The target was the copper chaperone CopZ from Methanococcales.

Target sequence: MEELKLKITGMSCQMCVKTIKNLLSELEGVINVDIDLEAGIGIITYDEKIVNEEEILKNEAFELYPAEKLAN

Starting minibinder, 76 residues: QDAVAKIIRSILQIARNDPDRTLEDVIEAIRAIIRAEGLPEAILDRVRQLPDDFEEAPYQGVIDLIAAMARARRAQ

Backbone model:
Amino acid sequence: MEELKLKITGMSCQMCVKTIKNLLSELEGVINVDIDLEAGIGIITYDEKIVNEEEILKNEAFELYPAEKLAN
Amino acid sequence: QDAVAKIIRSILQIARNDPDRTLEDVIEAIRAIIRAEGLPEAILDRVRQLPDDFEEAPYQGVIDLIAAMARARRAQ
Repeated sequence: MEELKLKITGMSCQMCVKTIKNLLSELEGVINVDIDLEAGIGIITYDEKIVNEEEILKNEAFELYPAEKLAN
Repeated sequence: QDAVAKIIRSILQIARNDPDRTLEDVIEAIRAIIRAEGLPEAILDRVRQLPDDFEEAPYQGVIDLIAAMARARRAQ
């Protein structure tokens, strides 16, 4: 299991957060999505045998809510 | 395929599954999309007239409108 830490911009309400969580949870291999609206930080737990960072970052959510990987 | 349409449908699904969600909660989420895409906020007047059971069919016209306008802006 791996974690992907993201800076996510453009989130203005908790409905936005729930939408991102919902879309990402539809990806097979995504196990948990934890988003802090005020910090603009998301932590995605995923099974690296099923999905990878590139597939997660290509999700439609990030077309409206741009995300960049944070340094470990 | 169409990120805007998919996101709006997800908003409606979330609202349908939470009996405490109101039309204003949905309006605020759609407003965020409108602002992000640079679209006219007058679109929200149409959304305010739609049923608050958040079924997809009554929202289809607004979904199509917002998605089409966003595509047009992205293609320029």

Nothing was measured experimentally; all structures and binding effects were computational predictions.

The first candidate carried I14F, in helix 1 of the binder, where Ile14 lay against the target's Met15, Lys18 and Thr19. Applied to the starting design, I14F was predicted to be highly detrimental to binding. The mutant could not be placed reliably on the target, so its contacts were unknown. An aromatic ring may have been too bulky for a spot that accommodated isoleucine. The starting design remained the incumbent.

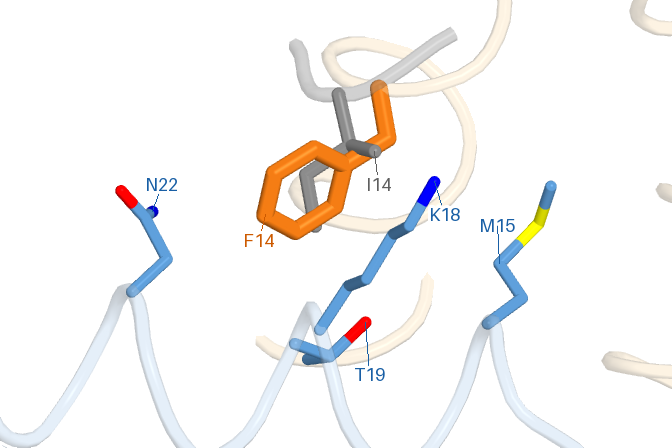
I14F with the old side chain in gray, the new one in orange, and the target's Met15, Lys18, Thr19 and Asn22 in blue. Dashes in these pictures mark polar contacts in a single prediction; a bond that most other predictions lack is treated as absent in the text.

A15I altered the next residue of helix 1, where the binder's Ala15 only grazed the target's Met15. The change decreased predicted affinity and was dropped. No dependable model of the complex emerged, though one possibility was that a branched side chain crowded the edge of the interface.

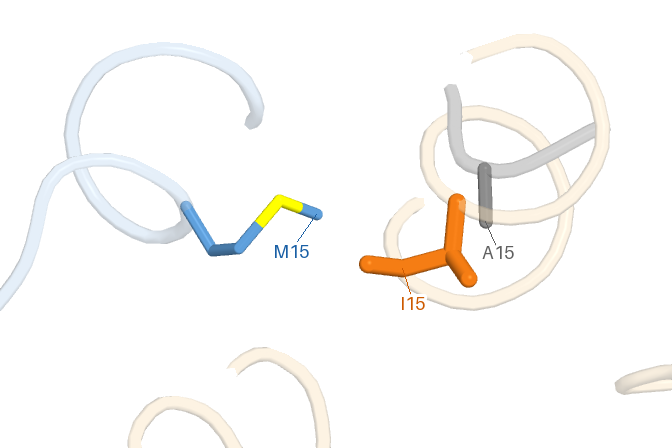
A15I in the binder, beside the target's Met15.

I7L replaced a helix 1 isoleucine that rested on the target's Thr19 and Leu64. The computed verdict was an impaired binder, and Ile7 stayed. How the mutant sat on the target was uncertain. Leucine matches isoleucine in size and is similarly hydrophobic, so the loss suggested that the branching of the side chain mattered here.

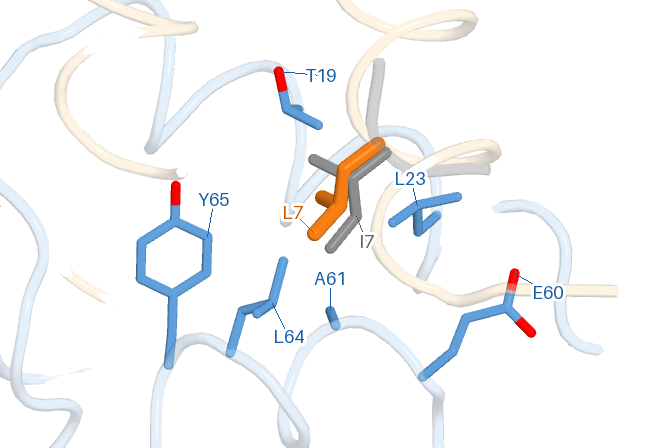
I7L among target residues including Thr19, Leu23 and Leu64.

R21I changed a binder loop residue, Arg21, which leaned on the target's Met15 while holding its positive charge near the target's Lys18. Engineered into the incumbent, the mutation tightened modelled binding, and this candidate became the new incumbent. Ile21 kept the Met15 contact, and the likely benefit was a nonpolar partner for methionine without the repulsion from lysine.

Contacts also shifted elsewhere. The binder's Ser10 and Ile14 gained contact with the target's Leu23 and Asn22, respectively. The binder's Val4 left the target's Leu64, and salt bridges were lost from binder Lys6 to target Glu26 and from binder Asp18 to target Lys18.

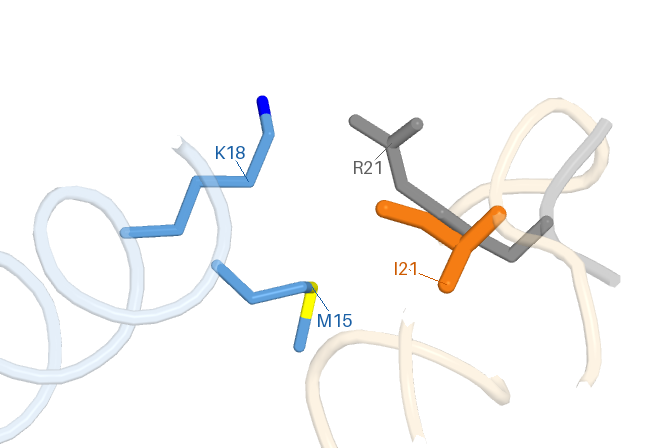
R21I with the target's Met15 and Lys18.

A3R lengthened the binder's Ala3, which sat early in helix 1 against the target's Glu60 and Glu63. On the R21I incumbent, it was predicted to be detrimental to binding and was not kept. Arg3 formed a salt bridge with Glu63 but no longer touched Glu60, while the binder's Lys6 regained its bridge to the target's Glu26. The added charge pairs apparently did not repay the cost of fitting a long side chain where alanine had been.

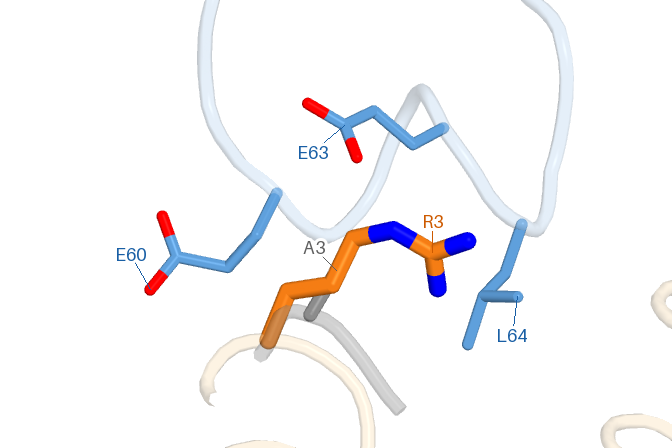
A3R with the target's Glu60, Glu63 and Leu64.

A29G removed a methyl group in binder helix 2 that had touched the target's Met15. The change increased predicted affinity, making R21I+A29G the incumbent. Gly29 had only glancing contact with the target's Cys13 and Met15, so the contacts did not explain the gain. Glycine usually destabilizes a helix, but here the extra room may have let the two surfaces settle together more comfortably.

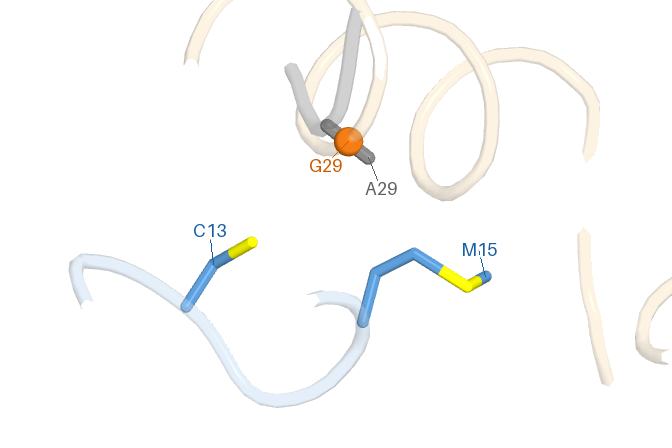
A29G near the target's Cys13 and Met15.

I14D put an acid in place of the binder's Ile14, which by then contacted the target's Met15, Lys18, Thr19 and Asn22. The predicted verdict was a severely impaired binder, and the incumbent stood. The complex could not be modelled with confidence. Although aspartate might in principle have paired with Lys18, it probably sacrificed nonpolar contact and was costly to bury. Together with I14F, this pointed to a need for both hydrophobicity and a particular shape.

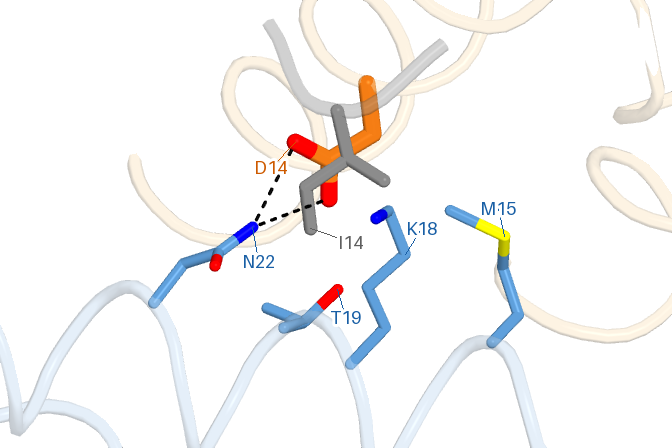
I14D with the target's Met15, Lys18, Thr19 and Asn22.

A3N introduced an amide where the binder's Ala3 met the target's Glu60 and Glu63. Built into the incumbent, the mutation greatly loosened computed binding and was discarded. Asn3 touched both glutamates and added a hydrogen bond to Glu63, so the contacts alone gave no reason for the loss. Greater bulk and asparagine's weaker preference for helices were plausible causes.

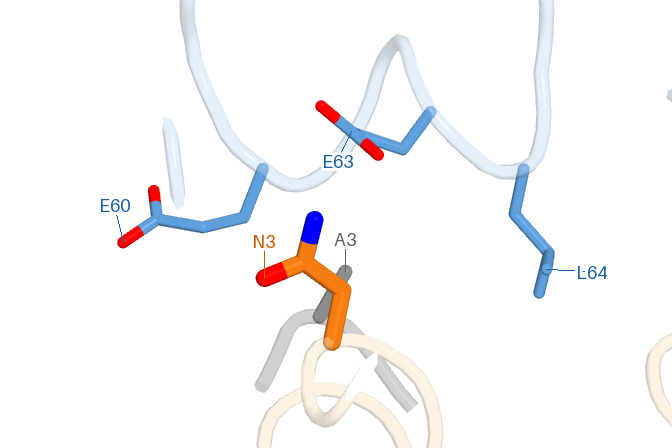
A3N beside the target's Glu60, Glu63 and Leu64.

A3E placed a negative charge at the same binder alanine, next to the target's Glu60 and Glu63. It was predicted to be strongly detrimental to binding, and Ala3 was retained. Glu3 reached both target residues, with its carboxylate close to that of Glu63. Repulsion probably contributed, but basic and neutral replacements had also lost ground, so the simplest shared explanation was that the position favored a small side chain.

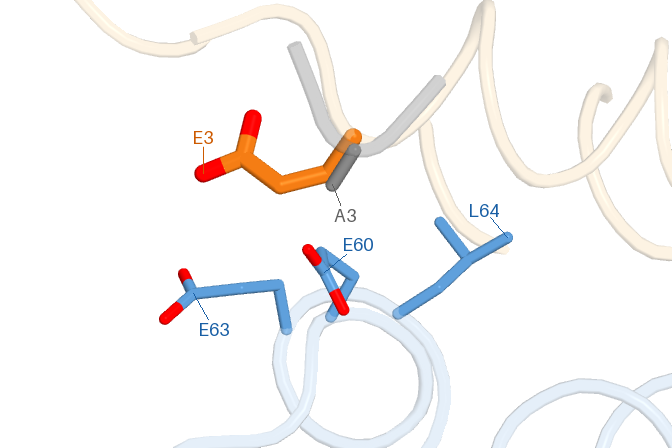
A3E facing the target's Glu60, Glu63 and Leu64.

Q60E lay in helix 4, where the binder's Gln60 had no consistent contact with the target. The change left predicted affinity essentially unaltered and was not adopted. The new glutamate did not engage the target either, which presumably explained why the added charge mattered so little.

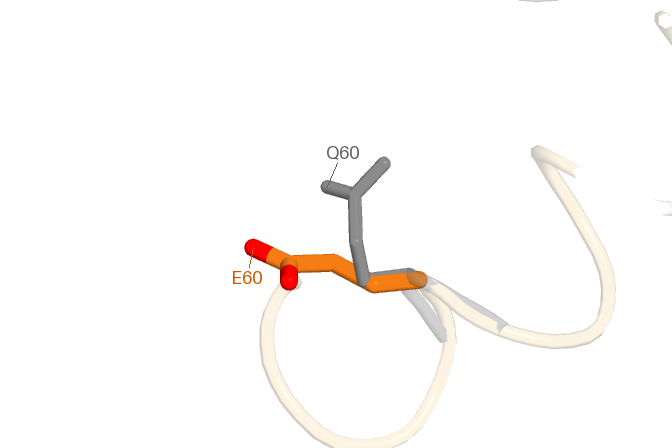
Q60E in the binder, with no target residue near enough to be drawn.

K6E reversed the charge of Lys6 in binder helix 1, which lay along the target's Leu23 and Glu60 and formed a salt bridge with the latter. The modelled verdict was an impaired binder, so Lys6 stayed. Glu6 lost those contacts and brought its own negative charge near the target's Glu60. An attraction had likely become a repulsion, compounded by the loss of packing from lysine's long hydrocarbon stem.

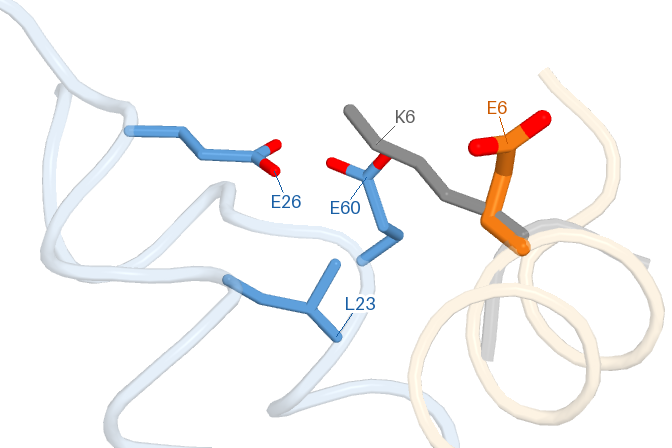
K6E with the target's Leu23, Glu26 and Glu60.

E28A shortened Glu28 in binder helix 2, a residue that just brushed the target's Cys13. Introduced into the incumbent, the mutation roughly preserved predicted binding and was not carried forward. Ala28 had the same marginal contact, suggesting that neither the charge nor the length of this side chain contributed much.

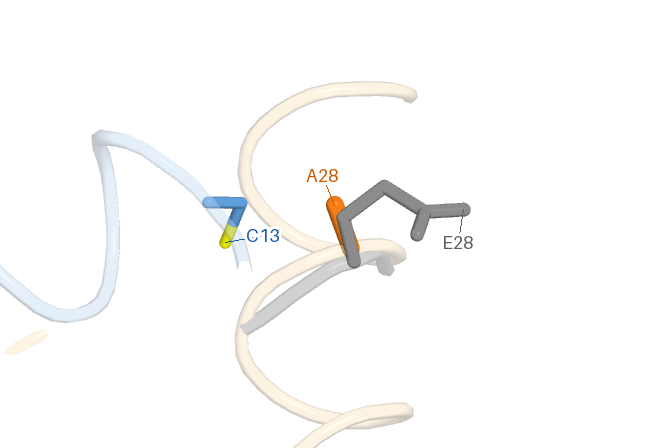
E28A near the target's Cys13.

A32I enlarged Ala32, also in binder helix 2, which skimmed the target's Ser12, Cys16 and Tyr65. It was predicted to be about neutral for binding, and the incumbent was unchanged. Ile32 did make firmer contact, against the target's Cys13 and Cys16. There seemed to be room for a larger hydrophobic group beside these cysteines, but little to gain by supplying one.

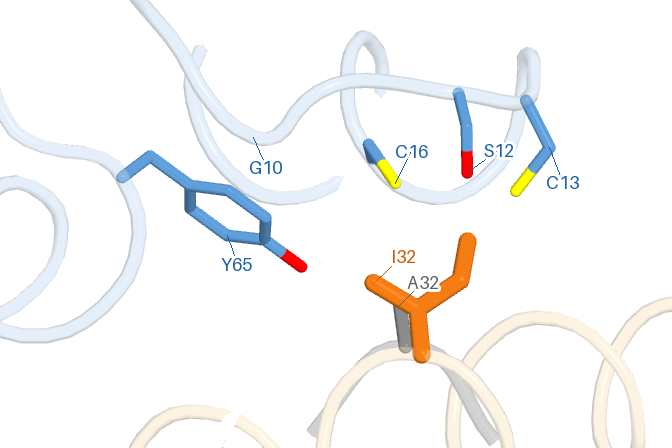
A32I among the target's Gly10, Ser12, Cys13, Cys16 and Tyr65.

Q13R replaced Gln13 in binder helix 1, which lightly touched the target's Asn22 and Glu26. The change lowered computed affinity and was rejected. Arg13 made no lasting contact with the target, even with the acidic Glu26 nearby. The mutation may have given up a weak polar interaction without gaining a salt bridge in return.

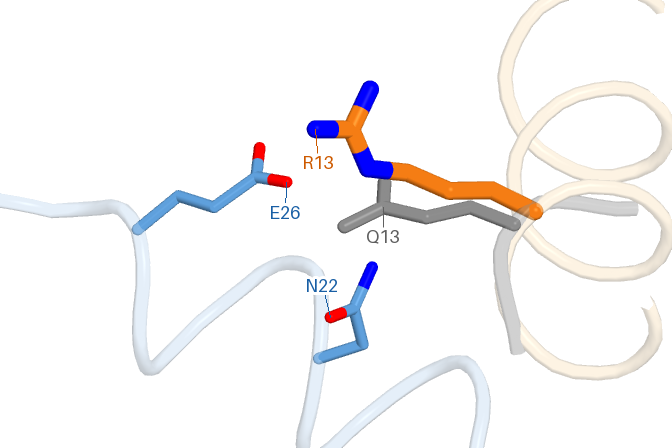
Q13R with the target's Asn22 and Glu26.

I21K returned a positive charge to the binder loop, where Ile21 now rested against both Met15 and Lys18 of the target. The verdict from the prediction was a weaker binder, and Ile21 was kept. Lys21 maintained both contacts but set its charge close to that of Lys18. This echoed the original arginine and supported the inference that repulsion was the liability at this position.

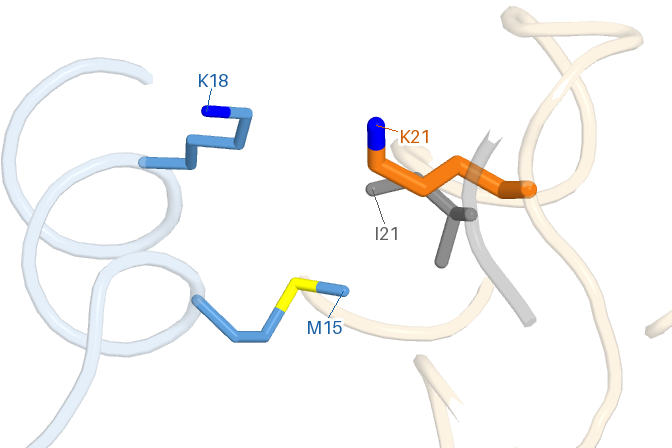
I21K beside the target's Met15 and Lys18.

I33F put an aromatic ring into binder helix 2, where Ile33 pressed against the target's Leu64. In the incumbent, the mutation sharply loosened modelled binding and was set aside. Phe33 still touched Leu64, so no lost contact at this position accounted for the drop. The larger, flatter side chain may have fitted poorly against the target or disturbed the packing of the binder's own helices.

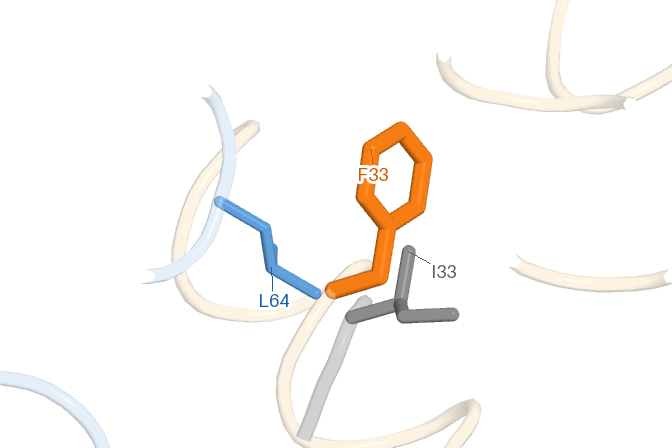
I33F with the target's Leu64.

A3R was then tried on the R21I+A29G incumbent, in which Ala3 still contacted the target's Glu60 and Glu63. In this setting it was predicted to be highly detrimental to binding, a larger penalty than before, and was again dropped. Arg3 touched both glutamates and formed a salt bridge with Glu63. These favorable-looking contacts did not explain the result, which once more suggested that small size mattered more here than complementary charge.

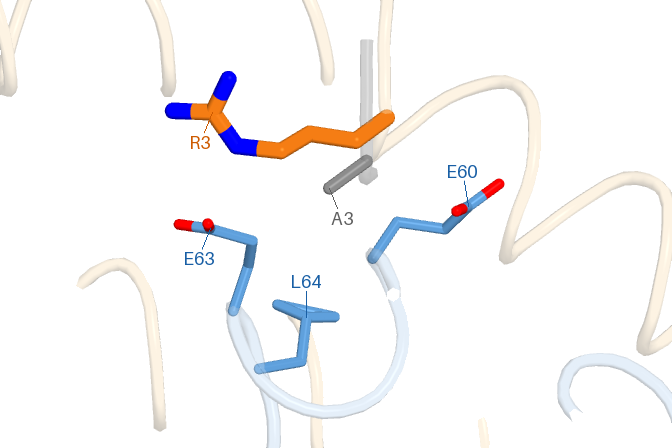
A3R shown against the target's Glu60, Glu63 and Leu64.

Q1S changed the binder's N-terminal Gln1, which preceded helix 1 and had no stable contact with the target. The change raised predicted affinity, and Q1S+R21I+A29G became the incumbent. Ser1 settled against the target's Glu60. That added contact was a likely source of the gain, and serine's tendency to cap the start of a helix may also have helped.

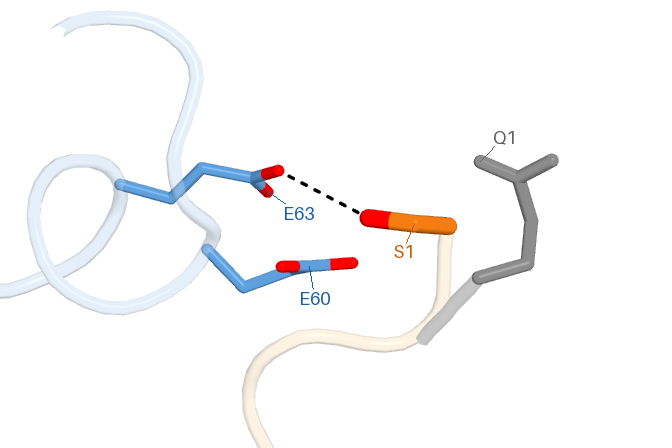
Q1S near the target's Glu60 and Glu63.

I21V trimmed one carbon from the binder's Ile21, the loop residue lying on the target's Met15 and Lys18. The computed verdict was a roughly equivalent binder, so the incumbent kept isoleucine. Val21 retained only a faint contact with Met15. Since reduced packing cost so little, the earlier benefit of R21I probably owed more to removing the positive charge than to the exact fit of isoleucine.

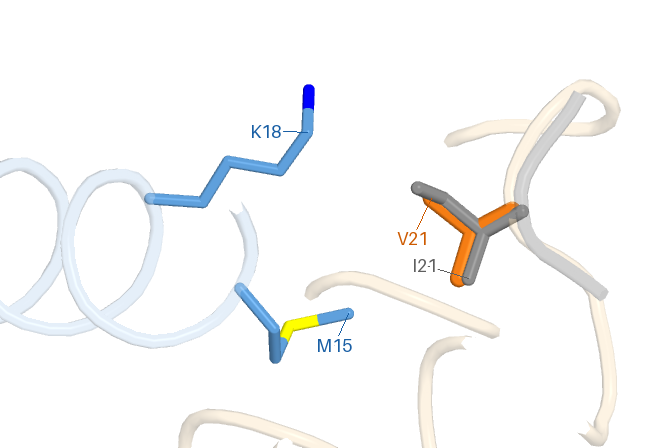
I21V with the target's Met15 and Lys18.

The best design of the series was Q1S+R21I+A29G. It was predicted to bind far better than the starting design, and its interface was modelled with confidence.

Final sequence: SDAVAKIIRSILQIARNDPDITLEDVIEGIRAIIRAEGLPEAILDRVRQLPDDFEEAPYQGVIDLIAAMARARRAQ

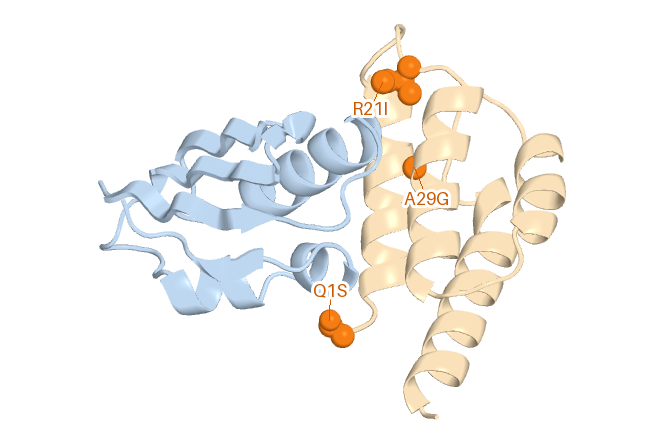
The final complex, with the target in pale blue, the binder in pale orange and the Q1S+R21I+A29G positions as orange spheres.

Overall, the predictions favored a binder that laid aliphatic side chains across the helical face of CopZ, mostly from helix 1. In the final model, binder Ile7 met target Thr19 and Leu64, binder Ile11 met target Met15, and binder Ile14 covered target Met15, Lys18, Thr19 and Asn22. From helix 2, binder Ile33 also reached target Leu64. Shape appeared to matter: isoleucine was preferred to leucine at position 7, and strongly preferred to phenylalanine at 14 and 33 and to aspartate at 14.

Around this core, the predictions favored small binder residues, Ser1 and Ala3, at the acidic patch formed by the target's Glu60 and Glu63, with binder Lys6 supplying the salt bridge to Glu60. They also favored an uncharged aliphatic residue at binder position 21 and glycine over alanine at 29, both near the target's Met15. The binder's polar Ser10 and Gln13 hydrogen-bonded to the target's Asn22, although Ser10, like Ile11, was never varied. Binder positions 28, 32 and 60 tolerated the mutations tried.

The features predicted to weaken binding were like charges facing the target's Lys18, Glu60 or Glu63, aromatic bulk at binder positions 14 and 33, arginine at 13, and every larger residue tried at 3, even those that added a hydrogen bond or a salt bridge.